The target is a class F sortase from Nocardioidaceae: MQFPSGATLPVRSASTRPDGSLAVPSDIRAAGWWDGGARVGDPFGSILIAGHVDSAVQGLGPFAELLTVSVEDRVVLESSRLRQDFEIDSLELVPNDSLADRPDLFSAQGSARLVLVTCAGPFVPSAGGYQNLAVVTATPVGRPAPR

The starting design is a helical minibinder of 94 residues: QNNLFDELMEDEEMYDFREKVKEEIENSDDPERIIEIFLKYIKAAVKYLKKKGKKDEDIVELALRLLKRAAAYLGDKFDEKLYSKIAKAIVKNV

Here is the predicted structure of the unmutated complex.
């Protein structure tokens, strides 16, 4: 995956744990793609990718850039054979405890789109740390192409 | 599996077909017609992969994944045992 700045990181498949949480890689330099969602080339649904904003061991991660992206910025997803460009159409903050009220982020309906998620401030250690999620939505630009 | 899926998605004619299928589904509110349109796409994808000389077992796995996406679209529970039988039947008969 390539951010608007040109920064890149690997994306790994992530399954849902028994408690319903996404098994995002602990390495903040890698992101997790939800294996229950859409993939590049599917006509419908969310391609959901989550990453860490930071960690105590590694510091600030590449997903921190999501906090500063703008509408019309470009994100690129690549697989072994394919490249797909996306154009950012929204950034929003969602309270952590209200994510269950956002089934649209996980939906298999609607035009295929990229949904990027990371932790966002405020950081309140006594309340479990980050209080929000940053959610970035992006629309495919053109068809999937050979990489 | 990932390479097989990517090869399907890379193909220009299959891309044009998927866009047509997407439009047909978006213009329908009848679940039974939506199922027929998804099945039409899945059969076309299986036919394409067979022409490319892919192994039937790999094609079945991809067909099953596409059925899972269709079930998710319709809000249906994924029944792996049933959908595996359907995927195998599609690959056998295409």
């Amino acid at each position: 995956m390539q951010f608007p700045s040109g920064a890149t990181l690997p994306v790994r498949s992530a399954s849902t744990r028994p408690d319903g949480s996404l098994a995002v890689p602990s390495d903040i330099r890698a992101a997790g793609w939800w294996d229950g969602g859409a993939r590049v080339g599917d006509p419908f649904g969310s391609i959901l990718i989550a990453g860490h904003v930071d960690s105590a061991v590694q510091g600030l991660g590449p997903f921190a850039e999501l906090l500063t992206v703008s509408v019309e910025d470009r994100v690129v997803l690549e697989s072994s054979r394919l490249r797909q460009d996306f154009e950012i159409d929204s950034l929003e903050l969602v309270p952590n405890d209200s994510l269950a009220d956002r089934p649209d982020l996980f939906s298999a309906q609607g035009s295929a789109r990229l949904v990027l998620v990371t932790c966002a401030g405020p950081f309140v250690p006594s309340a479990g740390g980050y209080q929000n999620l940053a959610v970035v939505t992006a629309t495919p630009v053109g068809r999937p192409a050979p990489r | 599996q990932n390479n097989l899926f990517d090869e399907l998605m890379e193909d220009e004619e299959m891309y044009d077909f998927r866009e047509k299928v997407k439009e047909e589904i978006e213009n329908s509110d009848d679940p039974e017609r939506i199922i027929e349109i998804f099945l039409k796409y899945i059969k076309a994808a299986v036919k394409y992969l067979k022409k490319k000389g892919k192994k039937d077992e790999d094609i079945v796995e991809l067909a099953l994944r596409l059925l899972k996406r269709a079930a998710a679209y319709l809000g249906d529970k994924f029944d792996e045992k049933l959908y595996s039988k359907i995927a195998k039947a599609i690959v056998k008969n295409v």

The site is mostly loops, including target residues G36–G45, S79–R81, A108–S111 and R143–P146, with L82 on a strand. All structures and binding effects here are computed, and none has been tested experimentally. Each variant edits the incumbent, the best binder so far. Edited residues are the binder's, and their contact partners are the target's.

## Arginines on helix 4

Binder R65 lies against target R39, R69 hydrogen-bonds to the G36 and F44 backbone, and both form salt bridges with D42. What does R65→Q/R69→S do?

The variant scores far below the incumbent and has no reliable pose. Shorter, neutral side chains probably give up the hold on the D42 loop, though neither edit is tested alone.

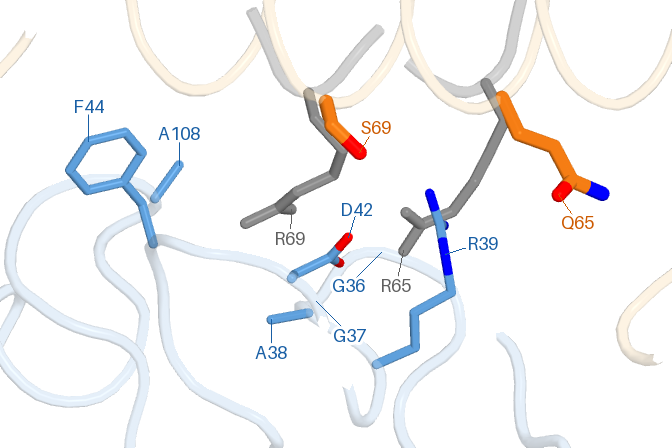
R65→Q/R69→S near target R39, D42 and F44, with old side chains gray, new ones orange and target residues blue. Each close-up shows one of several predicted models, with close polar atoms joined by dashes; some don't hold up in repeat predictions, and the text doesn't count them.

## Positions 2, 6 and 72

On helix 1, N2 hydrogen-bonds to target R39, while D6 pairs with R39, bonds to S79 and rests on R81 and L82. A72, on helix 4, grazes A108. How does N2→D/D6→Y/A72→G fare?

Predicted affinity decreases sharply, and the placement becomes uncertain. Tyrosine may be too bulky for D6's polar niche, and glycine may loosen the helix.

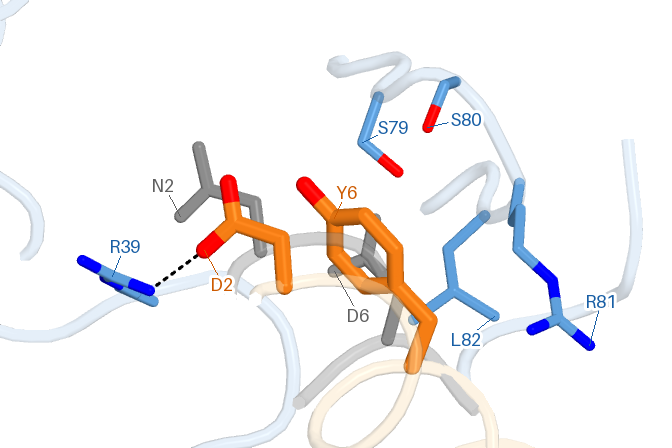
N2→D/D6→Y beside target R39 and S79–L82.

## Keeping the charges

E12, on helix 2, packs against target R143 and forms a salt bridge with it. K68, on helix 4, has no lasting partner. Does E12→D/K68→R matter?

It scores above the incumbent and replaces it. D12 keeps the salt bridge without the packing, and R68 finds no steady partner either, so the contacts leave the gain unexplained.

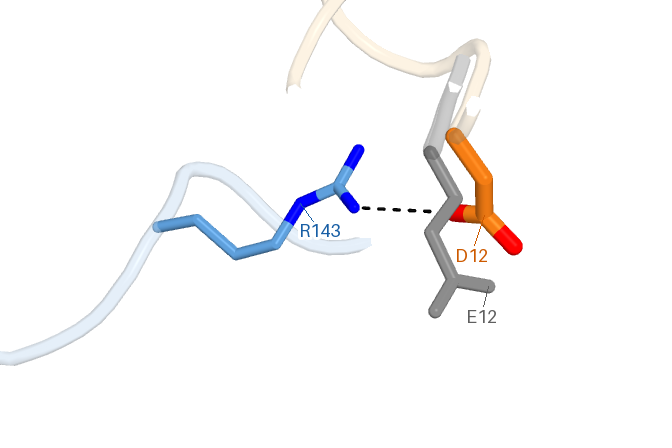
E12→D beside target R143.

## Two tyrosines and an asparagine

N2 now only brushes target R39. Y15, on helix 2, rests on R143, and Y73, on helix 4, lies against F44 and Q109. What follows from N2→E/Y15→Q/Y73→N?

A large decrease in predicted affinity follows, with no dependable pose. Removing both rings plausibly costs packing at separate parts of the site.

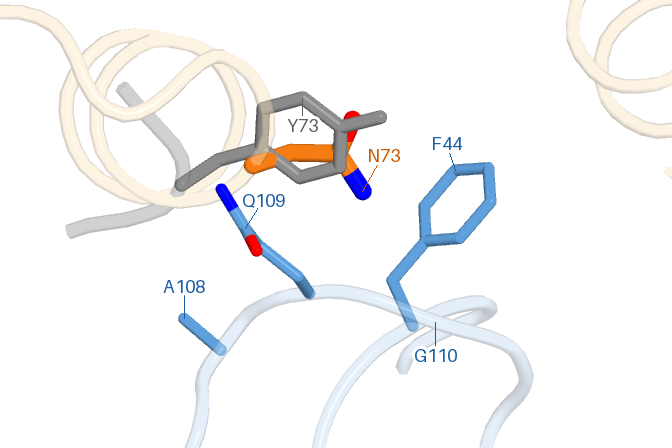
Y73→N near target F44 and Q109.

## Rings at 22 and 69

K22, on helix 2, packs against target P43 and F44 and bonds to S111. R69 grips D42 and the surrounding loop's backbone. How does K22→H/R69→Y compare?

It scores far lower, and the model cannot place it reliably. Rings probably cannot reproduce the reach and hydrogen bonding of these long, positive side chains.

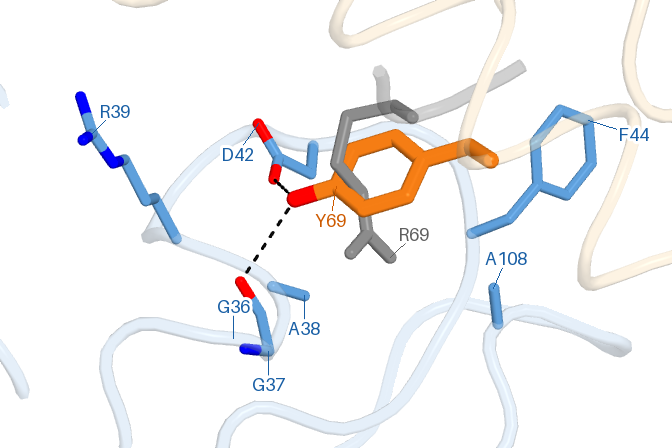
R69→Y near target G36, G37, D42 and F44.

## Either side of R39

F5, on helix 1, and R65 both lean on target R39, with R65 also pairing with D42. What is the effect of F5→H/R65→Y?

Predicted affinity is essentially unchanged, and the incumbent stays. Both new rings pack on R39 and hydrogen-bond to D42, and Y65 also bonds to the R39 backbone. These bonds, with relief from having two arginines side by side, may offset the lost salt bridge.

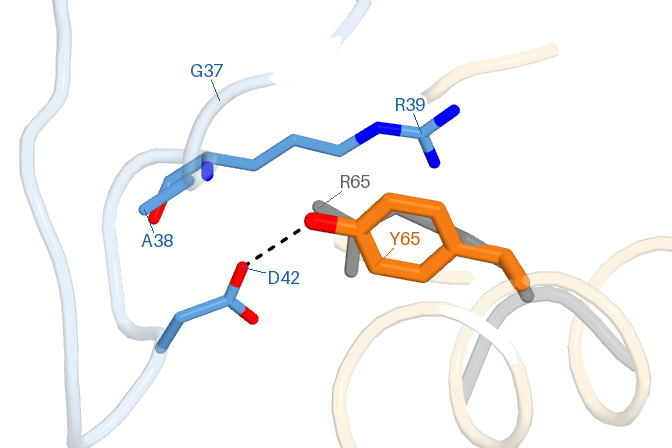
R65→Y beside target R39 and D42.

## Glutamates on helix 1

F5 covers target R39, while D6 bonds to S79 and touches R81 and L82. What happens with F5→E/D6→E?

The variant scores well below the incumbent. E6 adds hydrogen bonds to S80 and the R81 backbone, but E5 loses the R39 packing and sits near negative D42. Repulsion and the missing ring likely outweigh the new bonds.

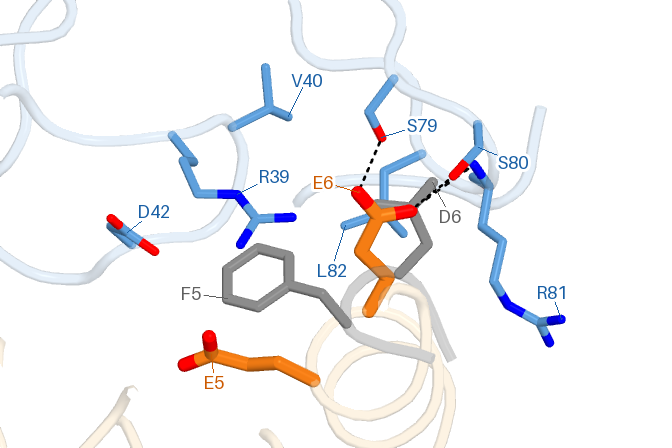
F5→E/D6→E among target R39, D42 and S79–L82.

## Valine and arginine on helix 1

With F5 still on target R39 and D6 against S79, R81 and L82, how does F5→V/D6→R do?

Predicted affinity decreases steeply, and no trustworthy pose emerges. Valine offers less surface than a ring, and R6 would probably bring positive charge close to target R39 and R81.

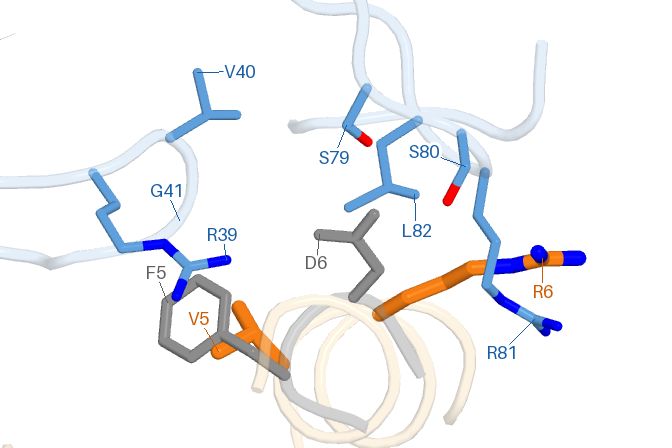
F5→V/D6→R overlaid on the earlier design's pose, near target R39 and S79–L82.

## Around the margins

D11, in a loop, skims target R143, and A72 skims A108. L49, on helix 3, makes no regular contact. What does D11→N/L49→F/A72→L bring?

Predicted affinity increases, making this the incumbent. The new residues touch little, with L72 just reaching G36 and A108. Elsewhere, binder F5 gains packing on G41 and D42 and binder M9 on L82, while E10 and R69 lose some contacts. A subtle reseating may be responsible, but no single edit can be credited.

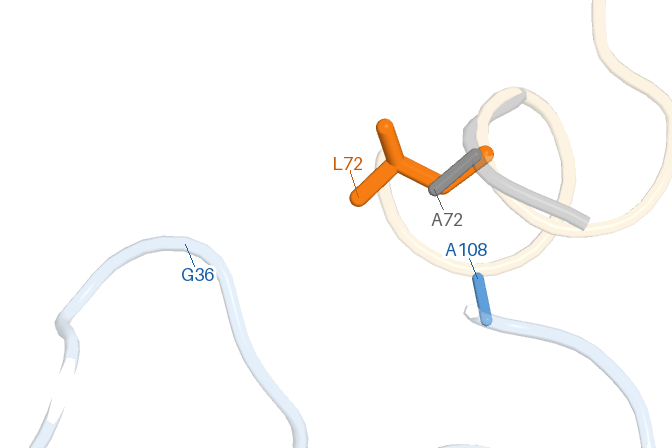
A72→L near target G36 and A108.

## Positions 7 and 15

E7, on helix 1, rests on target R81, and Y15 covers R143 and P144. Where does E7→L/Y15→E land?

It scores far below the incumbent, with its position unresolved. Glutamate might seem to suit an arginine, but it probably cannot replace the ring's broad contact with R143 and P144. Leucine's share is unknown.

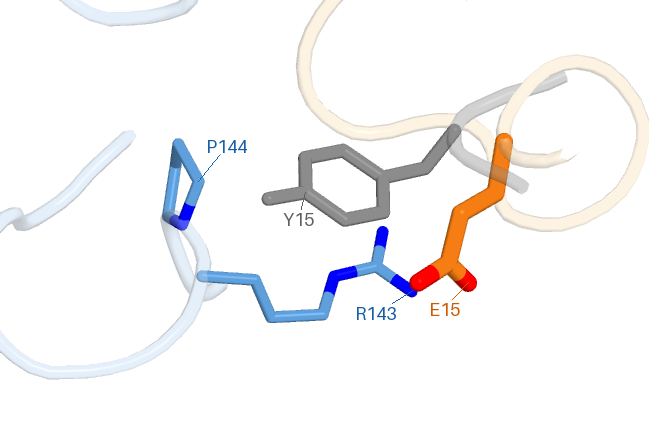
Y15→E overlaid on the earlier design's pose, beside target R143 and P144.

## Serine and phenylalanine

E10, on helix 1, forms a salt bridge with target R81 and packs on L82, while Y15 lies on R143 and P144. How does E10→S/Y15→F fare?

Predicted affinity decreases. F15 preserves the ring's packing, but S10 hardly reaches L82, and binder D6 loses bonds to the S80 and R81 backbone. New salt bridges form from binder E7 to R81 and binder D16 to R143, yet apparently do not compensate. Shortening position 10 is the likelier cause.

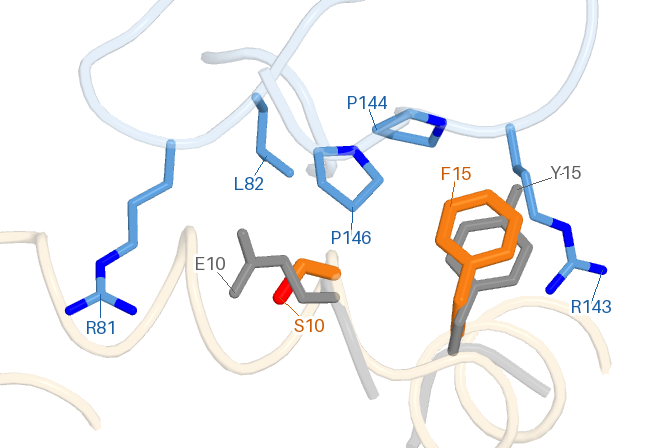
E10→S/Y15→F near target R81, L82, R143 and P144.

## Methionine out, methionine in

M9, on helix 1, packs on target G41 and L82. R18, on helix 2, touches P43 and bonds to the G41 and D42 backbone. What comes of M9→V/R18→M?

This variant scores higher and becomes the incumbent. V9 keeps methionine's contacts and adds P144, while binder E10 regains contact with R143 and P146. M18 retains only the P43 packing. A closer nonpolar fit may outweigh the lost hydrogen bonds, though the two edits cannot be separated.

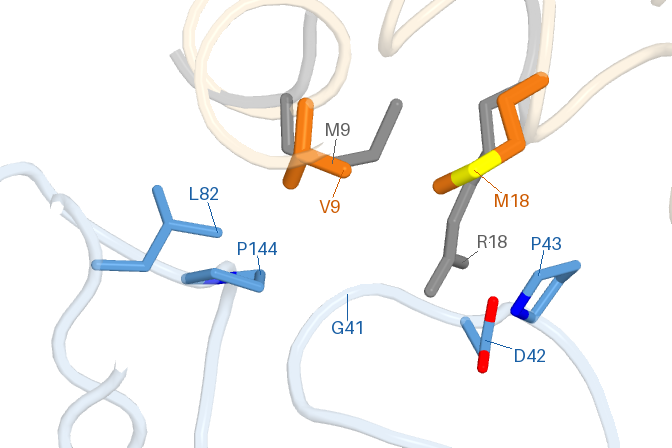
M9→V/R18→M among target G41, P43, L82 and P144.

## Two amides and a histidine

F5 spans target R39, G41 and D42. D6 pairs with R39 and bonds along S79–R81, and Y15 covers R143 and P144. How does F5→Q/D6→N/Y15→H compare?

It scores far below the incumbent and lacks a convincing pose. Asparagine keeps aspartate's shape without its charge, and the other edits shrink packing surfaces, so the losses may compound.

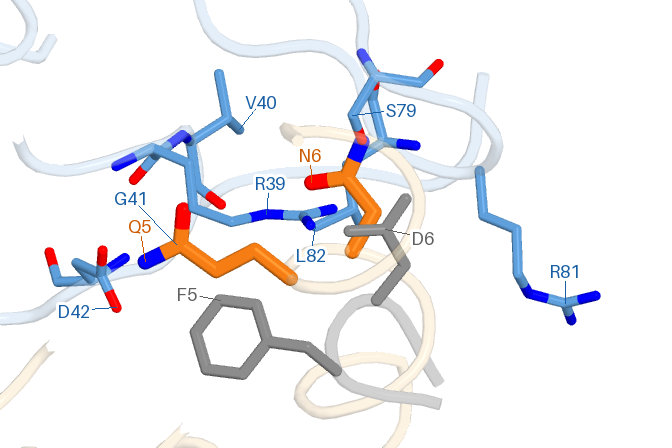
F5→Q/D6→N overlaid on the earlier design's pose, near target R39, D42, S79 and R81.

## Glutamate to glutamine

E7 rests on target R81, and E10 forms a salt bridge with it. Does E7→Q/E10→Q change anything?

Predicted affinity holds about level, so the incumbent remains. Both glutamines pack on R81, and Q10 also bonds to its backbone and touches L82. Set beside the serine variant, this suggests that length matters more than charge at position 10.

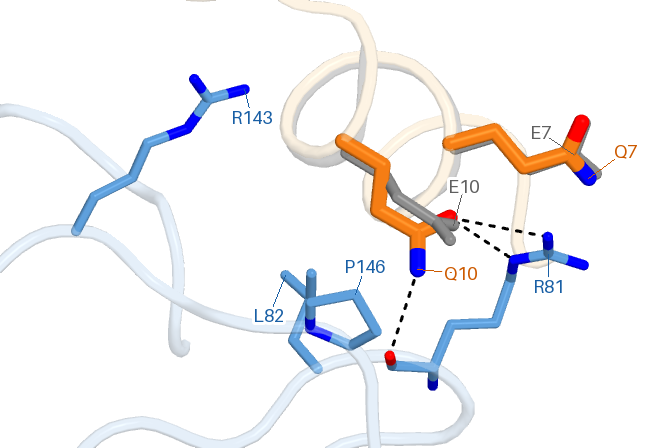
E7→Q/E10→Q near target R81, L82, R143 and P146.

## Around F44

E26, on helix 2, and Y73 both pack on target F44, and Y73 also lies against Q109. What does E26→S/Y73→I do?

The variant scores below the incumbent. S26 loses touch with the target, while I73 keeps F44 and a backbone bond to Q109 but not the Q109 packing. Binder K22 also leaves S111, and binder Y15 leaves P144. Smaller side chains probably enclose this patch less well.

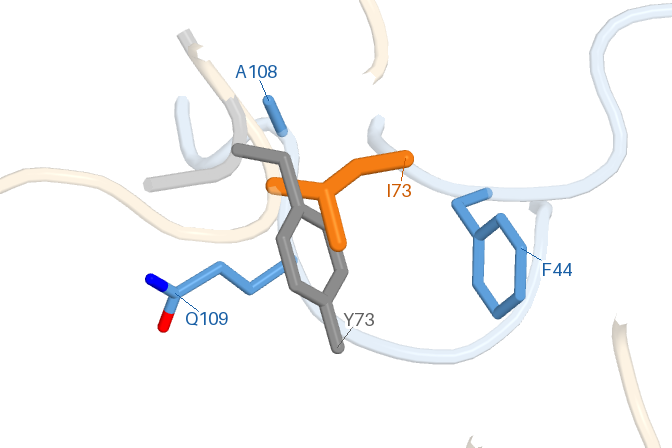
Y73→I near target F44, A108 and Q109.

## The resulting design

The best design carries M9→V/D11→N/E12→D/R18→M/L49→F/K68→R/A72→L and scores far above the start, with a confidently modeled interface: QNNLFDELVENDEMYDFMEKVKEEIENSDDPERIIEIFLKYIKAAVKYFKKKGKKDEDIVELALRLLRRAALYLGDKFDEKLYSKIAKAIVKNV

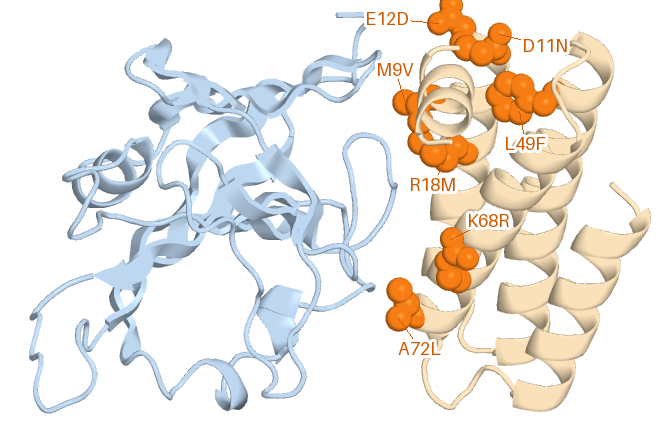
The final complex, with the target pale blue, the binder pale orange and side chains that differ from the start as orange spheres.

## What the target wants

Because every variant combines edits, these preferences are inferences. Along target G36–G45, the predictions favor arginine at binder position 69, reaching D42 and the loop backbone, and a ring at 5 against R39. Position 65 takes arginine or, alongside H5, tyrosine. Target F44 is best surrounded by sizable side chains: binder K22, I25, E26, F38 and Y73.

At target S79–L82, the predictions favor aspartate at binder position 6 and a long polar residue at 10. Toward target R143 and P144, they favor a compact nonpolar residue at 9, an acid at 12 and a large aromatic at 15, while methionine at 18 suits target P43.

They argue against an acid at 5 near target D42, trimming side chains around F44, and trading Y15 for a smaller polar residue. Every variant that replaces D6 or R69 scores far lower, so both are best left in place.